Biochemist: The target is an anti-sigma factor antagonist from Acidobacteriota, and the binder is a 69-residue minibinder.

Target: MPHPFKVHRTAEGDVSVLHLEGFLDAHTAPVFEQAIQAELDANRPRLIVDGEKLTYISSAGLGVFMGFIEQIRELGGDLKICGLSPKVRQIFEILGFQAIYDMVETVPDAVQRFTTSPTPEA

Starting binder: QTLDEFMQAVVDRHAEFMELLRAGDDSVLDNEEDGLTEADIAFYKEVFRDFGEIADPLRRRLERRRARQ

Predicted starting complex, target first:
Amino acid sequence: MPHPFKVHRTAEGDVSVLHLEGFLDAHTAPVFEQAIQAELDANRPRLIVDGEKLTYISSAGLGVFMGFIEQIRELGGDLKICGLSPKVRQIFEILGFQAIYDMVETVPDAVQRFTTSPTPEA
Amino acid sequence: QTLDEFMQAVVDRHAEFMELLRAGDDSVLDNEEDGLTEADIAFYKEVFRDFGEIADPLRRRLERRRARQ
């Protein structure tokens, strides 16, 4: 099955990890959008996007990130990013995405960013 | 308001970056930690040129939101 882009979902407790593989462009961006929307519809707004196998991203792909973050945070969640190749990371850093998103190295690091406070009473 | 400020900053950084590229200043693509090939630089230029199709409409929408207040 020649698919230029796939999203594979796993769960770490109440955190959803969306593993991106391949080319995220205008043709494939709807697949990524649908994967995010499905998590929000299921009231799981705590998301990690794992880019370890993401080989290409276009403006449409970047737009998905920008288009959802407000809604995700309004629902009390967050979207964290990990595993970006140096080439893809450079694109995000030039645009300043690290000021908006937690960008870390690995899925476990990103999960830990969600679980650093076991009793958030105040 | 804070997310609008972040979105505006992304749009502004893109515009600033494109002006430097038009002036021939490729040094903005150099990462202190990584050596970039000419092919990598051409790839980045293409992606950022393409990003203008998102950044320009977003900038106008953000300006309209501020003008209504």
């Amino acid at each position: 099955m020649p698919h230029p882009f796939k999203v594979h979902r796993t769960a770490e407790g109440d955190v959803s990890v969306l593993h991106l593989e391949g080319f995220l462009d205008a043709h494939t961006a709807p697949v990524f959008e649908q994967a995010i929307q499905a998590e929000l519809d299921a009231n799981r707004p705590r998301l990690i996007v794992d880019g370890e196998k993401l080989t290409y991203i276009s403006s449409a792909g970047l737009g998905v990130f920008m288009g959802f973050i407000e809604q995700i945070r309004e629902l009390g969640g967050d979207l964290k990013i990990c595993g970006l190749s140096p080439k893809v990371r450079q694109i995000f850093e030039i645009l300043g995405f690290q000021a908006i998103y937690d960008m870390v190295e690995t899925v476990p690091d990103a999960v830990q960013r969600f679980t650093t406070s076991p009793t958030p009473e105040a | 308001q804070t997310l609008d400020e972040f979105m505006q900053a992304v749009v502004d950084r893109h515009a600033e970056f494109m002006e430097l590229l038009r002036a021939g200043d490729d040094s903005v693509l150099d990462n202190e930690e990584d050596g970039l090939t000419e092919a990598d630089i051409a790839f980045y230029k293409e992606v950022f040129r393409d990003f203008g199709e998102i950044a320009d409409p977003l900038r106008r929408r953000l300006e309209r939101r501020r003008a209504r207040q």

What is the site like?

Structural biologist: It is mostly helical. Target L62, M66, I91, I94, L95, F97 and I100 form a hydrophobic surface, accompanied by polar S59, E70, R73, K87 and Q90. The binder meets it with two helices and their connecting loop. Every structure and outcome here is computed, with nothing measured at the bench. Each step is compared with the parent, the best design so far.

Biochemist: What does D50→L do?

Structural biologist: Binder D50, in helix 2, only grazes target S59. The swap is predicted to destabilize the complex, so it is dropped. No reliable pose emerges, leaving no contacts to explain why.

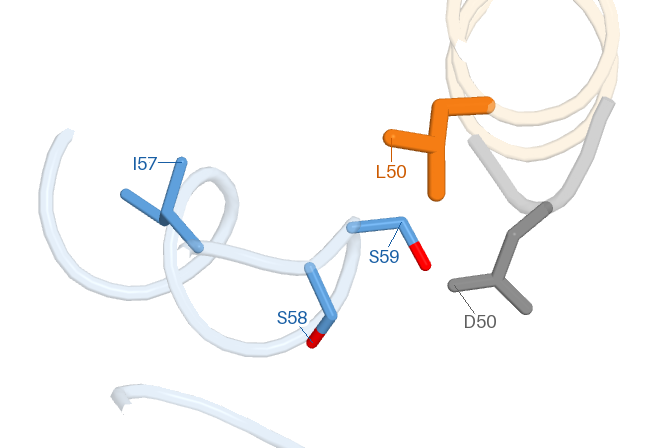
D50→L near target I57, S58 and S59, with the old side chain gray, the new one orange and target residues blue. In every panel, a dashed line is a polar contact in that particular model; the description keeps to bonds found in a majority of the models.

Biochemist: And F6→Q, in helix 1?

Structural biologist: Binder F6 rests on target I100. Predicted affinity is much higher with glutamine, and this becomes the parent. Q6 lies against target A99 and I100 and hydrogen-bonds to R73 and the A99 backbone. Its amide probably suits this spot by satisfying polar partners that a phenyl ring cannot.

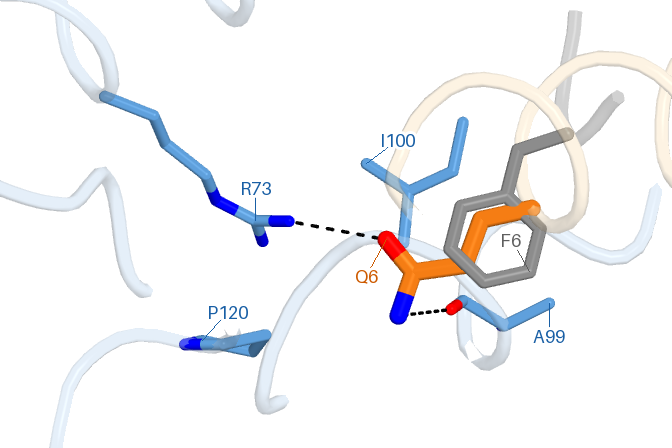
F6→Q with target R73, A99, I100 and P120.

Biochemist: What about Y44→E + F51→V?

Structural biologist: Both are in helix 2. Y44 hydrogen-bonds to the backbone of target K87 and touches I91, while F51 sits against target L62, L95 and F97. The modelled interaction gets much weaker, and the parent stays. E44 touches target I91 and hydrogen-bonds to Q90, but V51 has no lasting contact. Lost hydrophobic coverage is a plausible cause, though neither swap is isolated.

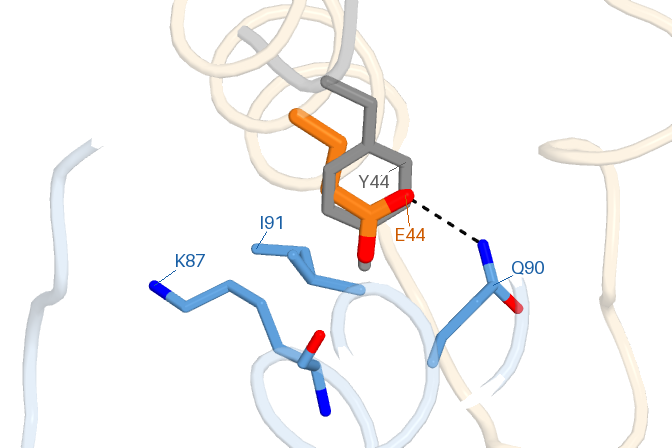
Y44→E with target K87, Q90 and I91.

Biochemist: How does F17→V fare?

Structural biologist: F17, in binder helix 1, leans on target I94. The swap is predicted to improve binding and is carried forward. V17 only brushes I94, so the contacts don't explain the gain.

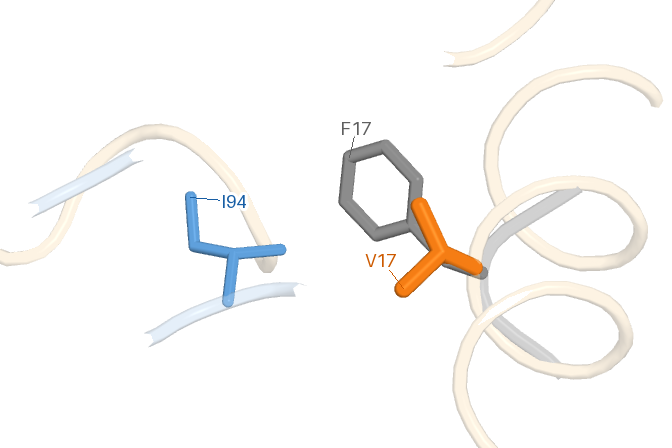
F17→V beside target I94.

Biochemist: And L29→E + D40→L?

Structural biologist: The backbone of binder loop residue L29 hydrogen-bonds to target Q90, and D40, in helix 2, forms a salt bridge with target K87. The pair is predicted to impair binding severely and is discarded. The binder can no longer be placed reliably. Removing the lysine's charge partner may matter, but so may putting a charge in the loop.

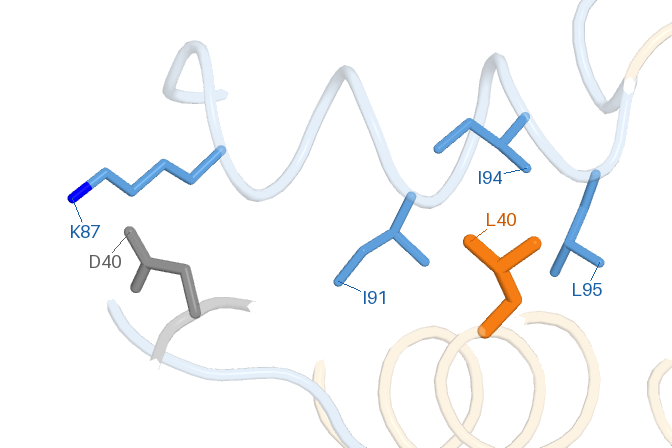
D40→L laid onto the parent's pose, with target K87, I91, I94 and L95.

Biochemist: What happens with I54→S?

Structural biologist: I54, in binder helix 2, covers target G63 and M66. The variant is predicted to bind far more weakly, so isoleucine stays. S54 hydrogen-bonds to target S59, while binder F51 loses target M66 and binder Q6 loses its bond to target R73. Serine is probably too small to fill the space over the glycine.

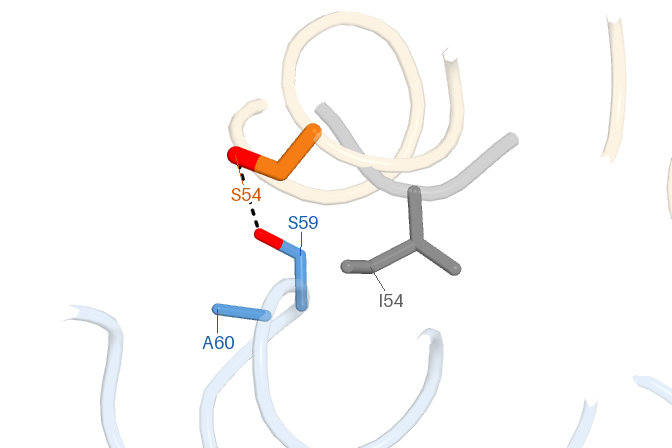
I54→S with target S59 and A60, the parent laid onto the new pose.

Biochemist: And F51→K?

Structural biologist: The binder's ring nestles among target L62, M66, L95 and F97. Predicted affinity is far lower, and the swap is rejected. K51 finds no steady partner and the pose shifts, with binder H14 now hydrogen-bonding to target S59. This hydrophobic patch likely cannot accommodate a buried charge.

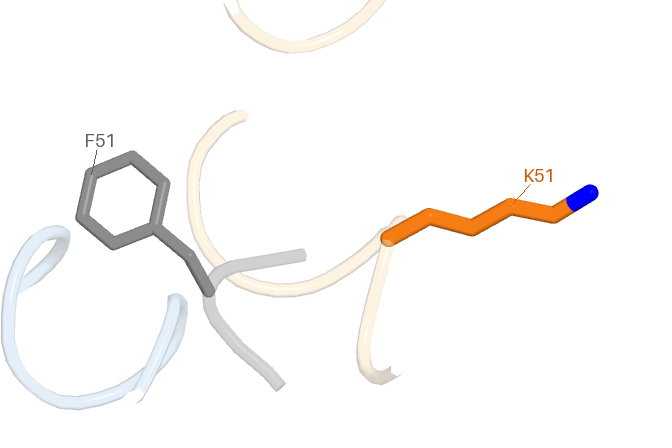
F51→K, with the parent laid onto the new pose.

Biochemist: What does M7→Q do?

Structural biologist: M7, in binder helix 1, makes only glancing contact with target M66 and I100. Glutamine is predicted to destabilize the complex greatly and is not kept. There is no dependable pose, and such light contacts don't explain the loss. Methionine might support the binder's own packing.

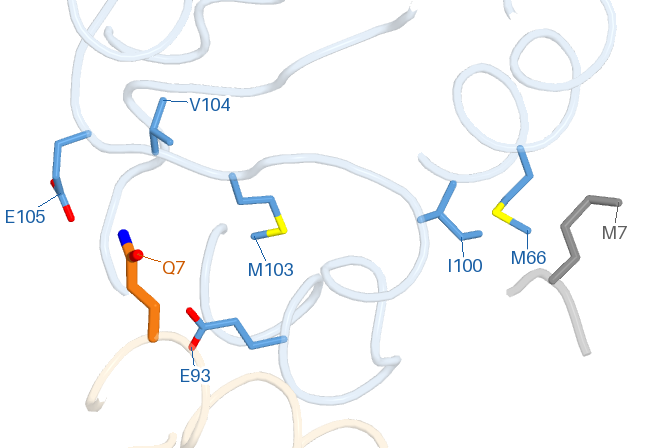
M7→Q laid onto the parent's pose, with target residues including M66 and I100.

Biochemist: How about R13→Y?

Structural biologist: R13, also in helix 1, hydrogen-bonds to the backbone of target I94 and lies against L95. The modelled interaction gets weaker, so arginine stays. Y13 merely skims both residues, and binder H14 loses target L95. The rigid ring probably cannot reproduce arginine's reach to the backbone.

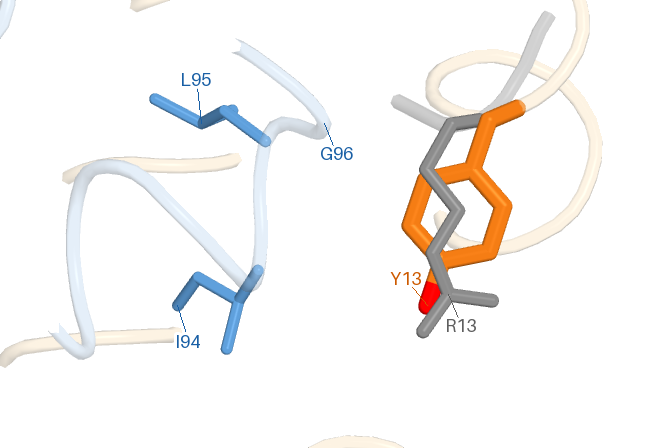
R13→Y with target I94, L95 and G96.

Biochemist: And D34→L + F43→Y?

Structural biologist: D34, in the binder's loop, has no stable target contact, while F43, in helix 2, touches target Y56 and I91. This variant is predicted to bind more tightly and becomes the parent. L34 settles against target P86 and Q90. Y43 keeps the ring contacts and adds a hydrogen bond to the backbone of target I57, although binder L29 loses its bond to target Q90. Either the added packing or the hydroxyl could help, and this step doesn't separate them.

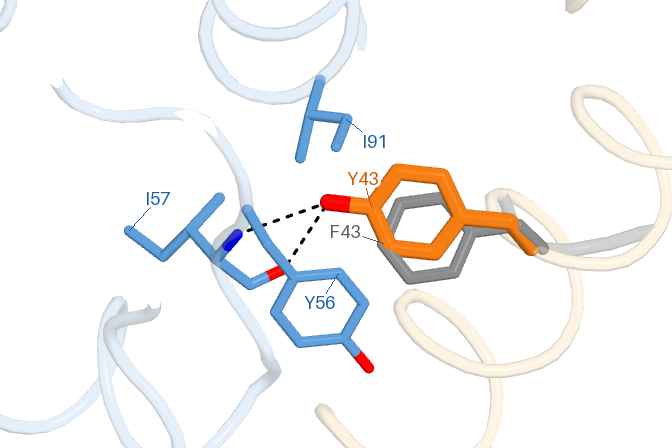
F43→Y with target Y56, I57 and I91.

Biochemist: What about G35→A + I54→H?

Structural biologist: Binder loop residue G35 grazes target K87, and I54 covers target G63 and M66. Predicted affinity is about the same, so the parent stands. A35 makes no steady contact, while H54 touches target G63 and hydrogen-bonds to the S59 backbone. Unlike serine, histidine may be bulky enough to replace isoleucine.

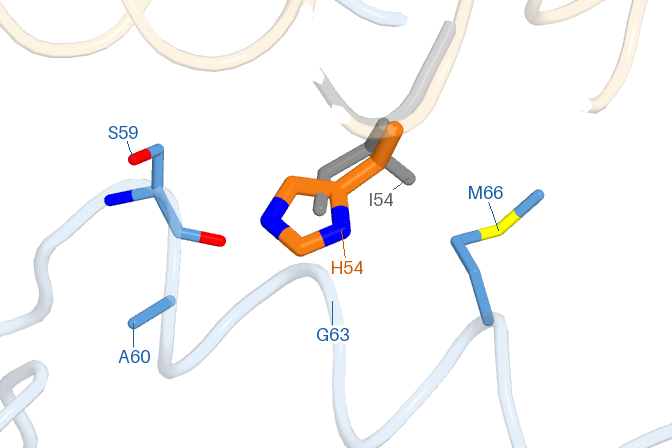
I54→H with target S59, A60, G63 and M66.

Biochemist: And A9→L + L58→F?

Structural biologist: A9, in helix 1, lightly touches target A99, as L58, in helix 2, does target M66. The modelled interaction is essentially unchanged, and neither swap is kept. L9 remains marginal. F58 presses on target M66, but binder I54 loses that residue, so one contact may simply replace another.

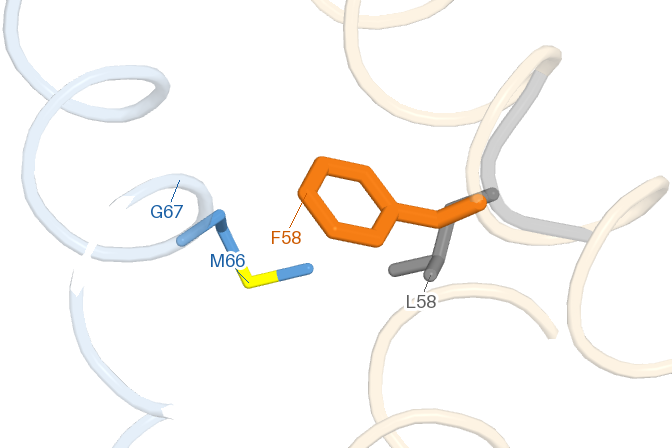
L58→F with target M66 and G67.

Biochemist: How does A9→I + F51→L fare?

Structural biologist: Binder A9 brushes target A99, and F51 occupies the patch around target L62 and L95. Predicted binding holds level, and the parent stays. I9 rests on target A99, while L51 meets target S59, L62 and L95. A sizeable hydrophobe apparently serves at binder position 51 without being aromatic, though I9 could be offsetting a loss.

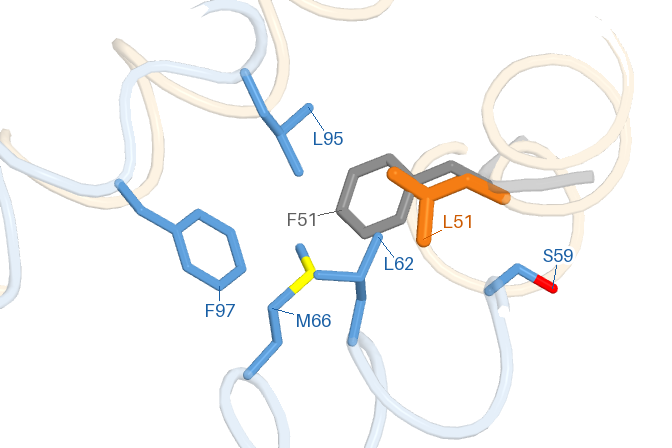
F51→L with target S59, L62, M66, L95 and F97.

Biochemist: What does R61→H do?

Structural biologist: R61, in binder helix 2, forms a salt bridge with target E70. Predicted affinity hardly moves, and arginine is retained. H61 scarcely reaches E70, suggesting that this bridge contributes little, as is common for exposed ion pairs.

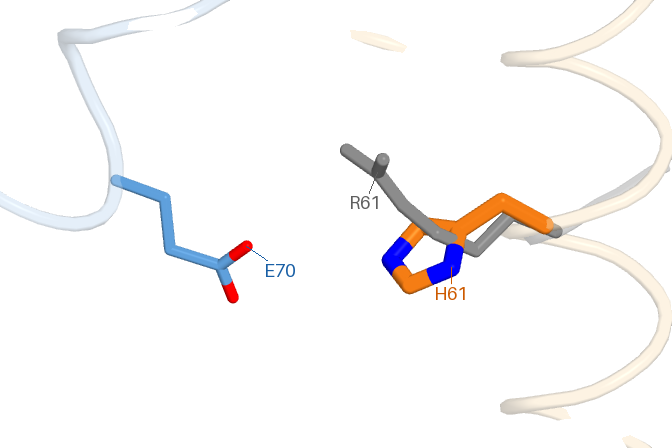
R61→H beside target E70.

Biochemist: And F48→Y?

Structural biologist: F48, in binder helix 2, lies across target I91, I94 and L95. The complex is predicted to be about as stable, so the parent remains. Y48 keeps those contacts and hydrogen-bonds to the I91 backbone. Losses elsewhere may cancel that gain: binder F51 and I54 leave target M66, and binder R61 loses its salt bridge.

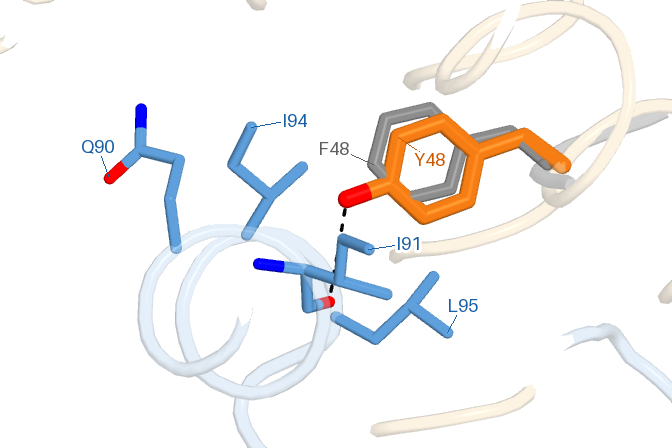
F48→Y with target Q90, I91, I94 and L95.

Biochemist: What about L3→I?

Structural biologist: L3, early in binder helix 1, touches target I69 and E70. Predicted binding is similar, and the swap is not adopted. I3 keeps only I69, so the E70 contact seems dispensable.

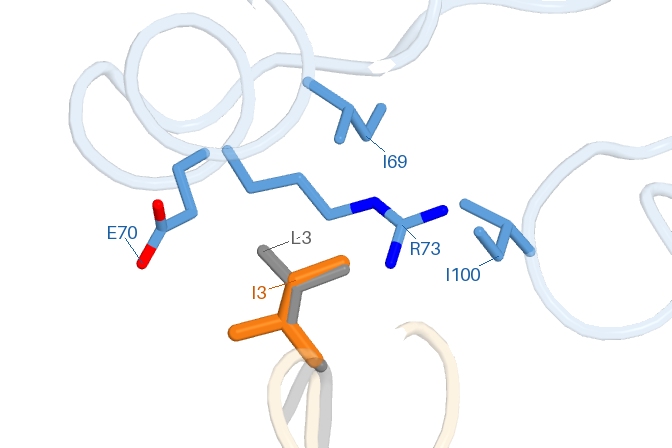
L3→I with target I69, E70, R73 and I100.

Biochemist: And L3→F?

Structural biologist: The leucine again starts against target I69 and E70. The modelled interaction is about as strong, so L3 stays. F3 touches both, and binder M7 gains target M66, I69 and I100. This position appears to accept hydrophobes of different shapes, and extra contacts need not raise predicted affinity.

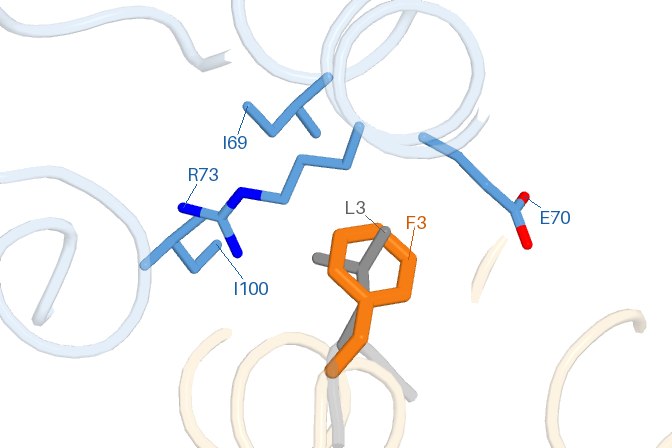
L3→F with target I69, E70, R73 and I100.

Biochemist: What happens with L34→V + R61→K?

Structural biologist: Binder L34 rests on target P86 and Q90, and binder R61 pairs with target E70. Predicted affinity is much the same, so the parent stands. V34 touches target P86 and K87, and K61 preserves the salt bridge. Both swaps conserve side-chain chemistry, which probably explains why little changes.

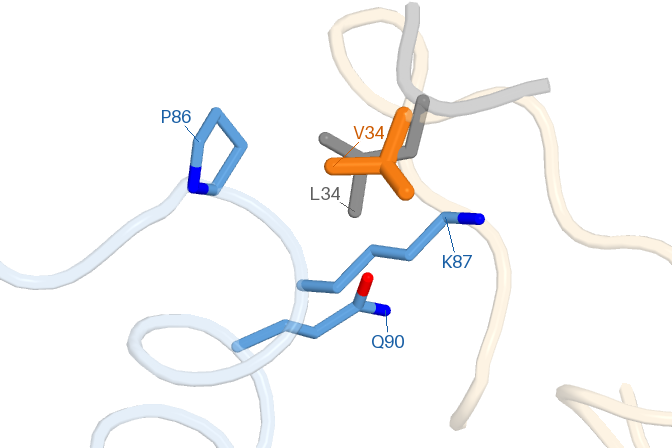
L34→V with target P86, K87 and Q90.

Biochemist: Which design ranks best overall?

Structural biologist: The one carrying F6→Q + F17→V + D34→L + F43→Y. It is predicted to bind far more tightly than the start, and its interface is modelled with confidence.

Its sequence: QTLDEQMQAVVDRHAEVMELLRAGDDSVLDNEELGLTEADIAYYKEVFRDFGEIADPLRRRLERRRARQ

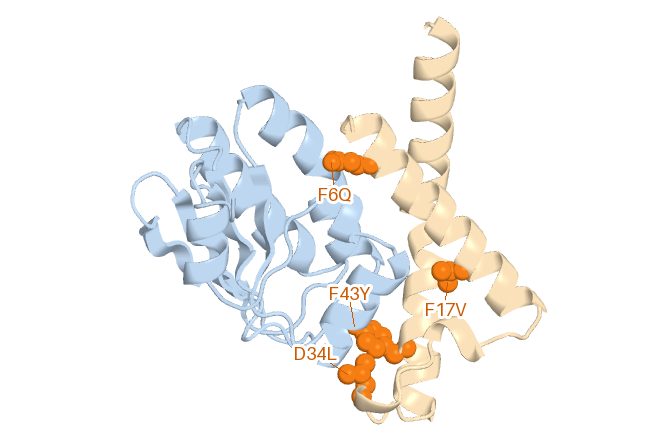
The whole final complex, target pale blue and binder pale orange, with side chains that differ from the start as orange spheres.

Biochemist: So what does this target want from a binder?

Structural biologist: The predictions favor a hydrophobic center with well-placed polar groups around it. In helix 2, that means phenylalanine or perhaps leucine at 51 against target L62 and L95, a ring at 48, and bulk at 54 over target G63. In helix 1, they favor glutamine at 6 for target R73 and A99, arginine at 13 for the target I94 backbone, methionine at 7, and valine over phenylalanine at 17.

With evidence only from paired swaps, they also favor binder L34 or V34 with Y43, and keeping L29, D40 and Y44 facing target K87 and Q90. Binder positions 3, 9, 35, 58 and 61 appear to tolerate the swaps tried. The predictions argue against lysine at 51, serine at 54, glutamine at 7, tyrosine at 13 and leucine at 50, even though M7 and D50 have little contact with the target.